The target is a Nudix hydrolase domain-containing protein from Actinomyces.

Target sequence: MTGAPGSIDRATDRRTERTDGAGTPAVPGRLTSDGRHPVLVPEDWDQYLNASEWSLGGDGLPFRTAARVLVVTRKADMLLLVGHDAADPDHTWVFTPGGGLRPGEDPRAGAVRELAEESGIDVAPSDLEGPVAHREAVFRFATVTCRQDEIFFLLRLPARCPVDRESWTDLERDVVDSIAWWSPHDLRVAQESGREIYPVRLPALAEELAAGWSGEPIDFTDPMDADILTELTVSRPNVPSQPAQGCR

Starting minibinder sequence: MLEELQEEFSKLEYKLFKLYFKNKGNKEKRKKIQEKLQEFNKAYREYYDDEEKLREIVEEMKRVIEEVEQ

Computed backbone of the complex, before any changes:
Amino acid sequence: MTGAPGSIDRATDRRTERTDGAGTPAVPGRLTSDGRHPVLVPEDWDQYLNASEWSLGGDGLPFRTAARVLVVTRKADMLLLVGHDAADPDHTWVFTPGGGLRPGEDPRAGAVRELAEESGIDVAPSDLEGPVAHREAVFRFATVTCRQDEIFFLLRLPARCPVDRESWTDLERDVVDSIAWWSPHDLRVAQESGREIYPVRLPALAEELAAGWSGEPIDFTDPMDADILTELTVSRPNVPSQPAQGCR
Amino acid sequence: MLEELQEEFSKLEYKLFKLYFKNKGNKEKRKKIQEKLQEFNKAYREYYDDEEKLREIVEEMKRVIEEVEQ
């Protein structure tokens, strides 16, 4: 998993003073010569984002597809990570195991790989139910506005099992604080007291997921992100489904 | 061969899953997609290591995707 959570709703919204001239964008409605959104994406954006997972899309934002796993026990305990904002370490949130797909990697393979790396849990791709949900996310990390499509699988276990952090990447070690099991009660109480948990609907669904996926796909996209995504989609050219293949 | 079929299954599954969301407002098509996703999910859990069965499943997935895209 990359160190950034899959949500932007807590990222710092900063704009640089390095636009053209007296703060005027270089070209209204156009991307920079190297394909970046002129306001939302700094020139050095790829210093913080792994190029094997992220590519500039037609809207000039770094984009990736991520695969995530909703790991739940029969008692509806869920395996989740706690991380923090790189720009504000006191700002923490709770999220699911998972991360970006490598080039050409199929979603089930990516989900299994990320789960093993983050938790030490090894399963076969066929052990995952789903896909059960998707989320279209827009978020900021260290002044870079990013987009990601997330696909969620479900892994049901009989009970909590041991987890380990031995395979965490350097970035995960920097921005992820813990991985732990949460009861459905604790998740609800934490969210009600103001703890940020993503996807936002997750605590309300834990017991249903433990009983088995109904077969109806779930849309985890936050309404605020959906509004932002609509604005970005209207303003960009028609782009193939694969992001950022040297487009420009 | 078996590994290539497993990869193809997962990619087609994702494509069909995205078609569910692309067809917002078409209740009949969404219902068909949902029923097929459930069918393929159950079949994969049972037959993921059975090359003959998985090949049949992958071919059926292609047919369903073609129908939905029309």

All structures and effects described here are computational predictions, evaluated where the two proteins meet, rather than measurements.

The first round tries R45E/Y48E. Binder Arg45 forms a salt bridge with target Glu129, and Tyr48 rests on target Ser126. Computed binding goes down sharply, so the starting design remains the current lead. Glu48 hydrogen-bonds to Ser126, but Glu45 only grazes it. Added negative charge near Glu129 may be unwelcome, though neither substitution is tested alone.

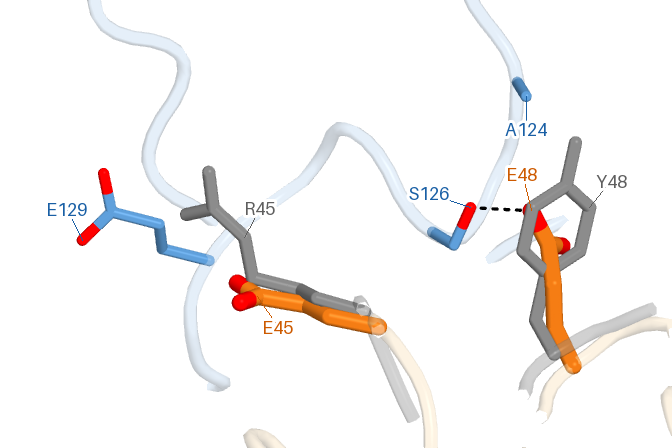
R45E/Y48E near target Ser126 and Glu129, with old side chains gray, new ones orange and target residues blue. The close-ups each come from a single predicted structure, whose polar contacts are dashed; a bond that most other predictions lack is treated as absent in the text.

Next, K11H replaces a lysine that hydrogen-bonds to the target's Gly104 backbone and lies against Asp106. The calculation favors it, and it becomes the current lead. Histidine keeps both interactions, so the contacts do not explain the gain.

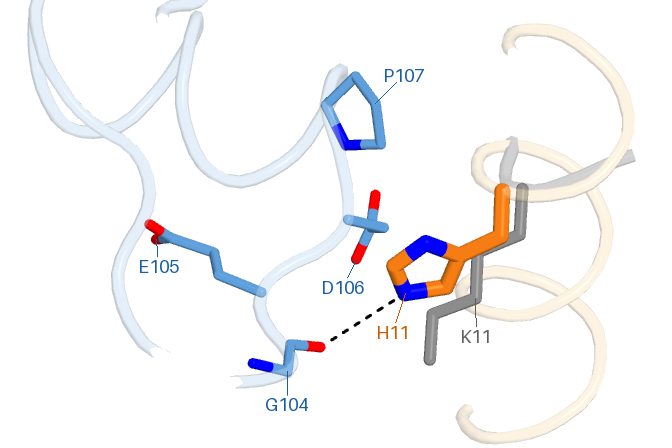
K11H beside target Gly104 and Asp106.

In E13D/Y44S, the original glutamate pairs with target Arg108 and touches Pro131, while the tyrosine leans on Arg108 and Ser126. The pair is computed to be strongly unfavorable. No reliable binding mode emerges, perhaps because the shorter side chains cannot enclose Arg108.

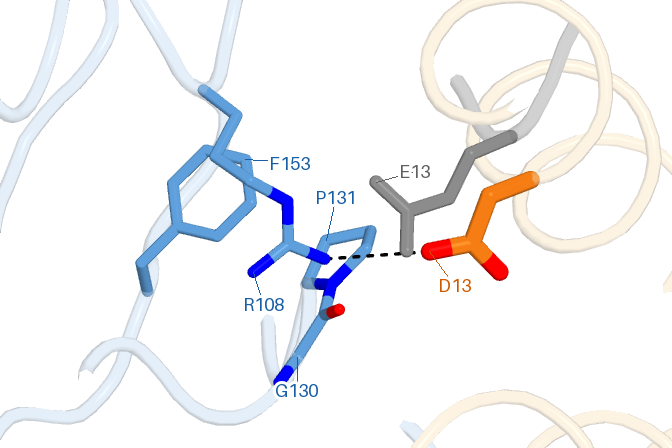
E13D near target Arg108 and Pro131.

R45W changes an arginine that, in the current lead, only skims target Ser126 through Glu129. Computed binding goes far down. The binder cannot be placed with confidence, and the bulky indole may fit poorly beside this stretch.

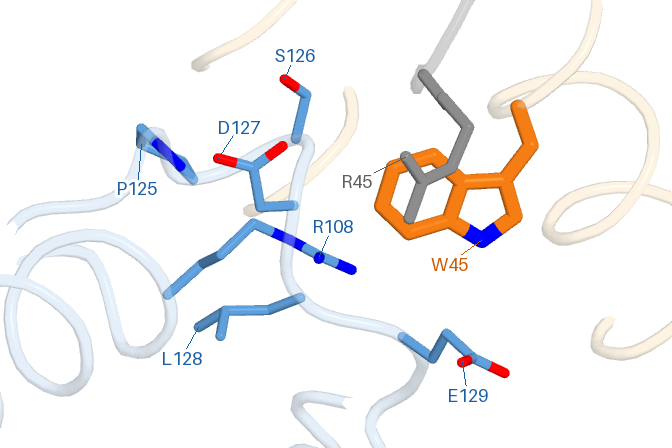
R45W alongside target Ser126 through Glu129.

Y48H alters the binder loop residue resting on target Ser126. Computed binding is essentially unchanged, and Tyr48 stays. Histidine keeps the contact and adds a hydrogen bond, which may merely replace one to water.

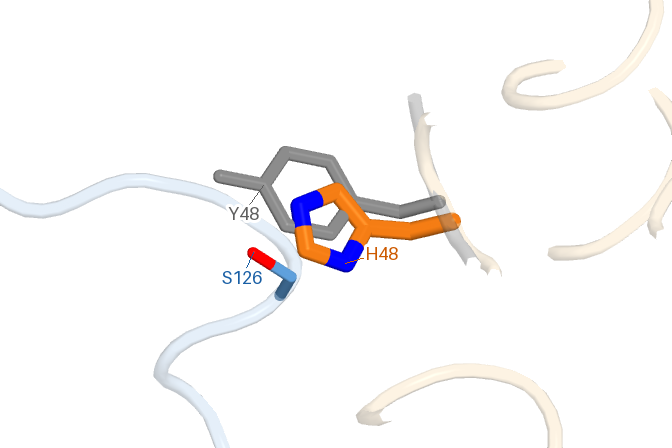
Y48H next to target Ser126.

E7G/F17M removes a glutamate close to the similarly charged target Asp106, and a ring seated among target Pro131, Val132, Ala133, His134, Ile151 and Pro217. The calculation disfavors the combination. Met17 keeps all those neighbors except Val132, while Gly7 hardly reaches Asp106. Poorer packing or a helix loosened by glycine could be responsible.

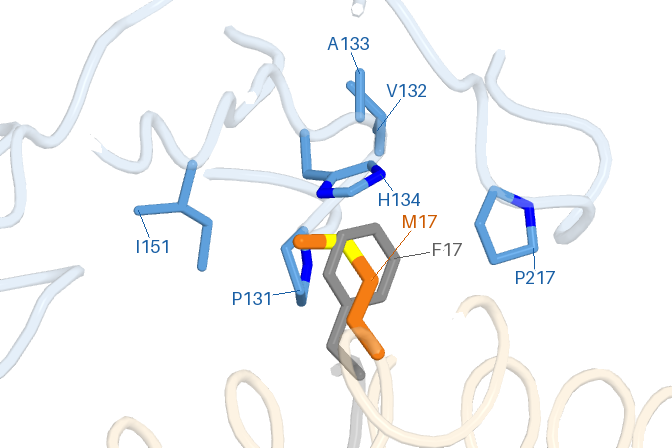
F17M among target Pro131, His134, Ile151 and Pro217.

S10W replaces a serine tucked against the target, hydrogen-bonded to Asp106 and the Arg108 backbone. It is computed to be highly unfavorable. Tryptophan reaches target Pro125 but makes neither bond, and binder His11 loses its bond to Gly104. Extra surface apparently cannot replace this close polar fit.

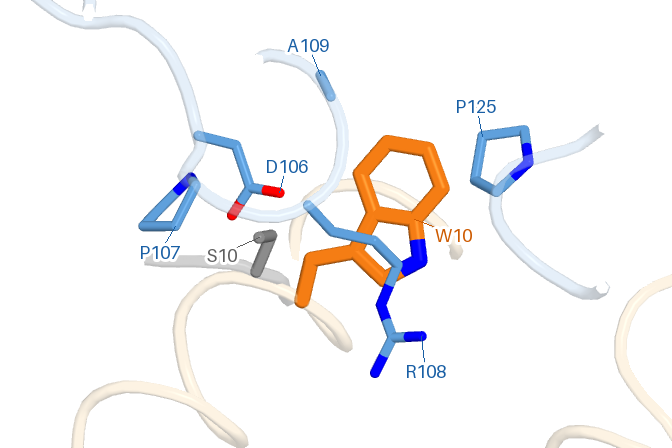
S10W with target Asp106, Arg108 and Pro125.

F21I/Y44F changes two aromatics: Phe21 covers target His134, Pro217, Ile218 and Asp219, and Tyr44 meets Arg108 and Ser126. Computed binding goes down. Phe44 keeps its partners and adds Pro125, whereas Ile21 retains only His134, making position 21 the likelier, though unproven, cause.

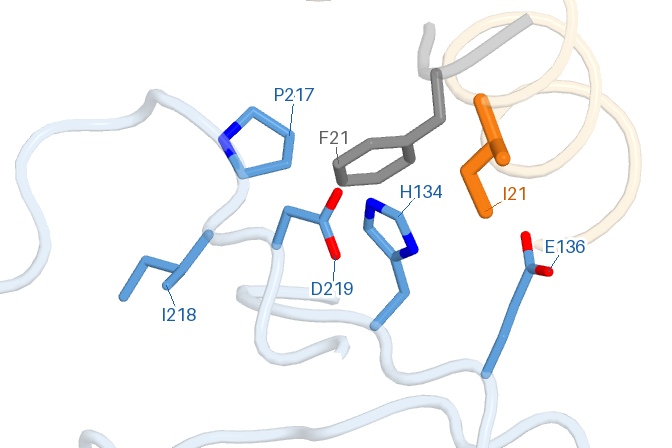
F21I near target His134 and Pro217 through Asp219.

With Y14I, the binder gives up a ring lying on target Thr65, Pro107 and Ile151. The substitution is computed to be about neutral and is not kept. Isoleucine trades Thr65 for Pro131, suggesting that an aliphatic side chain can also serve this largely nonpolar patch.

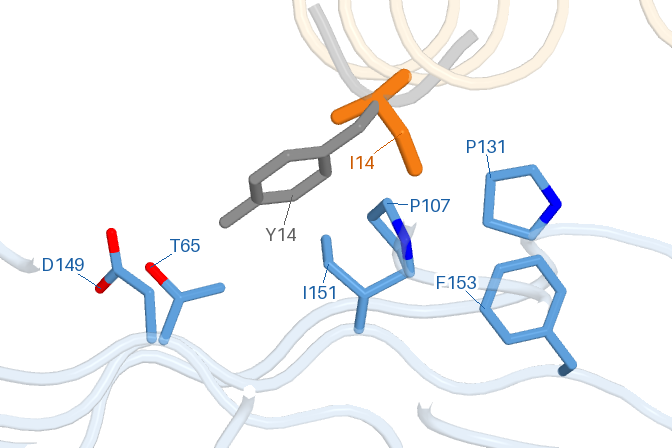
Y14I among target Thr65, Pro107, Pro131 and Ile151.

F17I returns to the ring nestled between target Pro131, His134, Ile151 and Pro217. The calculation strongly disfavors it. No dependable complex is predicted; a shorter, beta-branched side chain probably cannot fill the space the ring occupies.

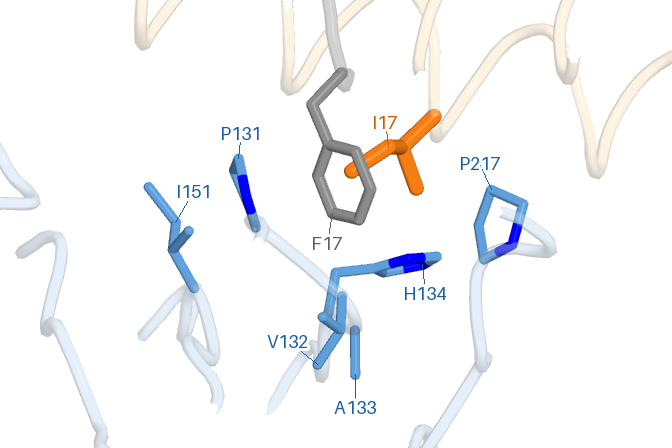
F17I amid target Pro131 through His134, Ile151 and Pro217.

R45N/Y48Q puts amides in place of the arginine skimming target Ser126 through Glu129 and the tyrosine on Ser126. Computed binding drops steeply. The binder's placement becomes uncertain, leaving no contacts to show which substitution is responsible.

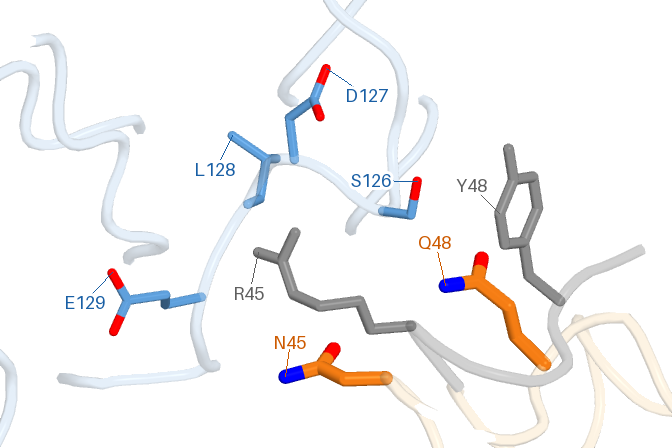
R45N/Y48Q beside target Ser126 through Glu129.

Y20R exchanges a tyrosine that sits against target Pro217. This is computed to be very unfavorable. The prediction settles on no trustworthy arrangement. Aromatic rings pack well against proline, and a flexible, charged arginine may be a poor stand-in.

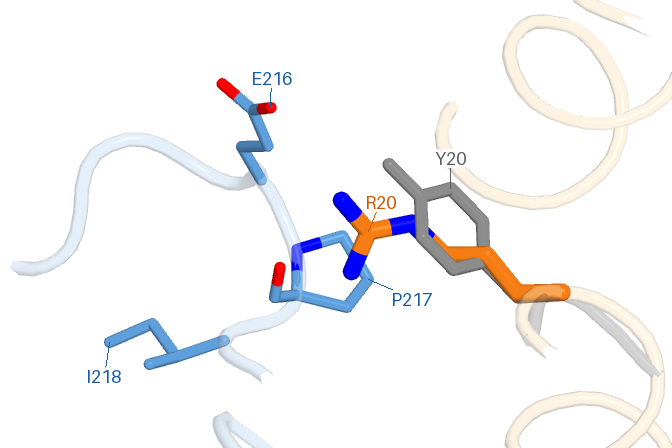
Y20R overlaid on the earlier design's pose, near target Glu216, Pro217 and Ile218.

S10D/H11K changes the serine bonded to target Asp106 and Arg108, and the histidine bonded to Gly104. The pair is heavily disfavored by the calculation. Asp10 gains a salt bridge to Arg108 but loses serine's hydrogen bonds and brings negative charge beside Asp106, which Lys11 only brushes. Those costs plausibly outweigh the new bridge, and reverting to lysine may contribute.

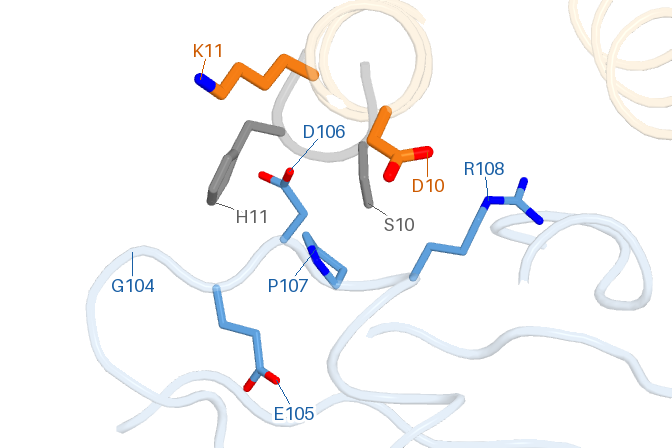
S10D/H11K along target Gly104 through Arg108.

R45V shortens the arginine loosely touching target Ser126 through Glu129. Computed binding goes up, and Val45 joins His11 in the current lead. Valine just grazes Ser126, and binder Asn41 loses a hydrogen bond to target Arg108, so the contacts offer no clear reason. Arginine is evidently dispensable here.

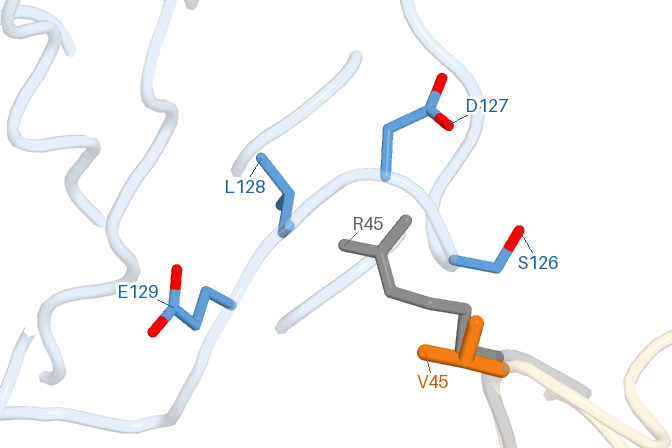
R45V facing target Ser126 through Glu129.

In K18A/Y44R, the original lysine forms a salt bridge with target Asp149, and the tyrosine contacts Arg108 and Ser126. The result is computed to be unfavorable. The bridge disappears, Arg44 sits against the likewise positive Arg108, and the binder shifts, breaking Ser10's bond to target Asp106. Either electrostatic change could account for the loss.

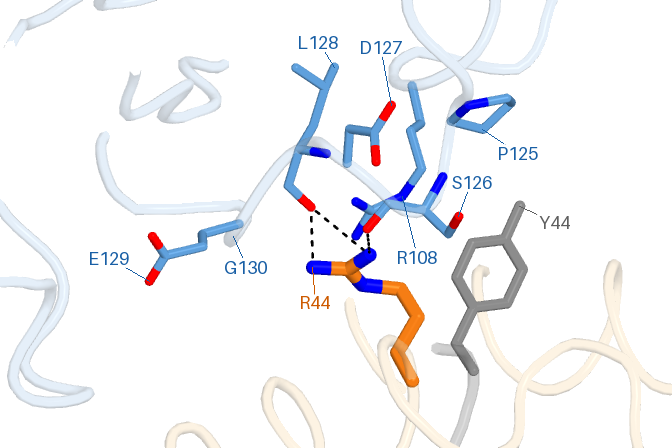
Y44R near target Arg108 and Ser126.

E7D/H11N changes two residues lying on target Asp106, with His11 also bonded to the Gly104 backbone. Computed binding falls. Asp7 keeps the charge conflict while losing the packing, and Asn11 lacks the backbone bond; both may simply be too short.

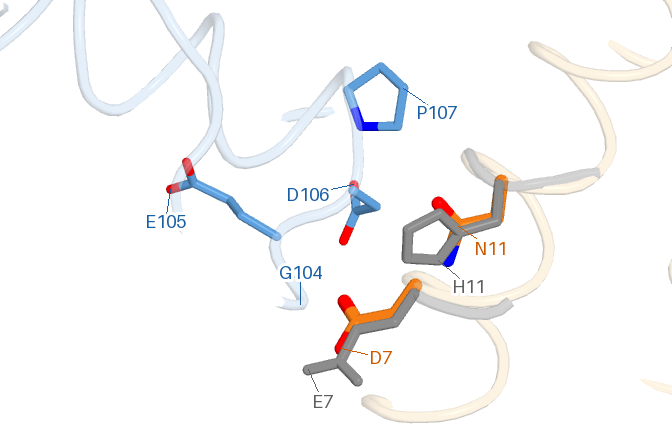
E7D/H11N beside target Gly104 and Asp106.

F21Y adds a hydroxyl to the ring covering target His134 and Pro217 through Asp219. It is disfavored by the calculation. Yet tyrosine preserves the packing and hydrogen-bonds to the His134 and Ile218 backbones. Stripping water from the hydroxyl may cost more than those bonds return.

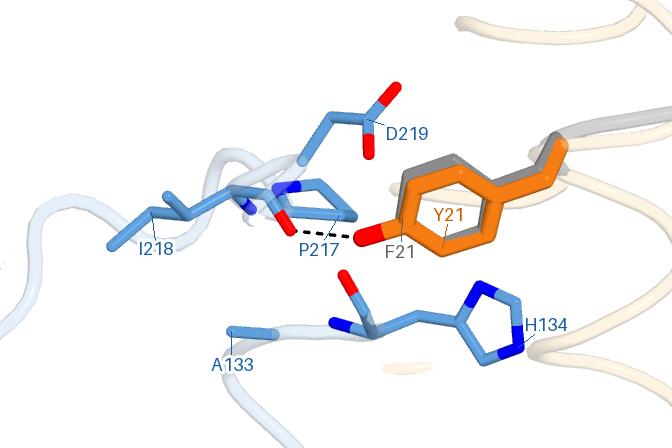
F21Y with target His134, Pro217, Ile218 and Asp219.

E7K/Q34N reverses the charge beside target Asp106 and shortens a glutamine that bonds to the target's Gly215 backbone and touches Gly215 through Pro217. The calculation favors the pair, which enters the current lead. Lys7 lies on Asp106 and bonds to the Gly104 backbone, while Asn34 keeps the Gly215 bond. Binder Tyr20 and Gln38 gain hydrogen bonds to target Glu216 and Gly215, respectively. Relief of repulsion is a plausible reason, but the two contributions cannot be separated.

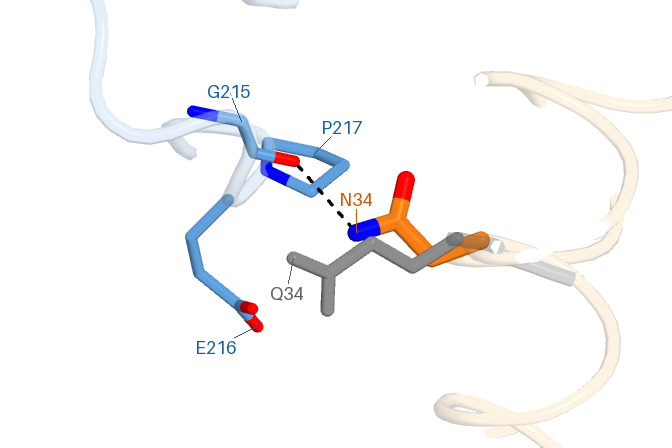
Q34N near target Gly215, Glu216 and Pro217.

The best design overall carries E7K/K11H/Q34N/R45V, and its computed binding is far above that of the start.

Final sequence: MLEELQKEFSHLEYKLFKLYFKNKGNKEKRKKINEKLQEFNKAYVEYYDDEEKLREIVEEMKRVIEEVEQ

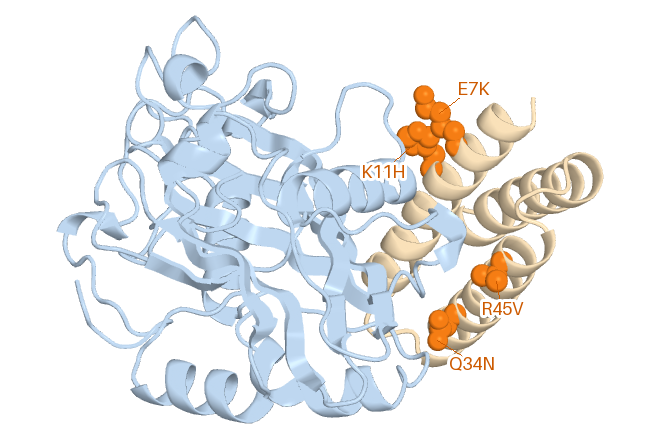
The final complex, with the target pale blue, the binder pale orange and side chains that differ from the start as orange spheres.

Against this target, the predictions favor an aromatic face on the binder's first helix: phenylalanine at 17 and 21 against target His134, Pro217 and their neighbors, and tyrosine at 20 on Pro217. Position 14 accepts tyrosine or isoleucine. Along target Gly104 through Arg108, they favor a small hydrogen-bonding serine at 10, histidine at 11, and lysine at 7, the last tested only together with Asn34. The best design also keeps binder Glu13 and Tyr44 on target Arg108, and binder Lys18 paired with target Asp149, although the evidence for these comes from double substitutions. At the edge of the interface, valine is preferred at 45, and tyrosine or histidine serves at 48.

The predictions argue against tryptophan at 10 or 45, isoleucine at 17, arginine at 20, a hydroxyl at 21 and, more tentatively, like charges beside target Asp106, Arg108 or Glu129. An added hydrogen bond or salt bridge does not by itself guarantee better computed binding.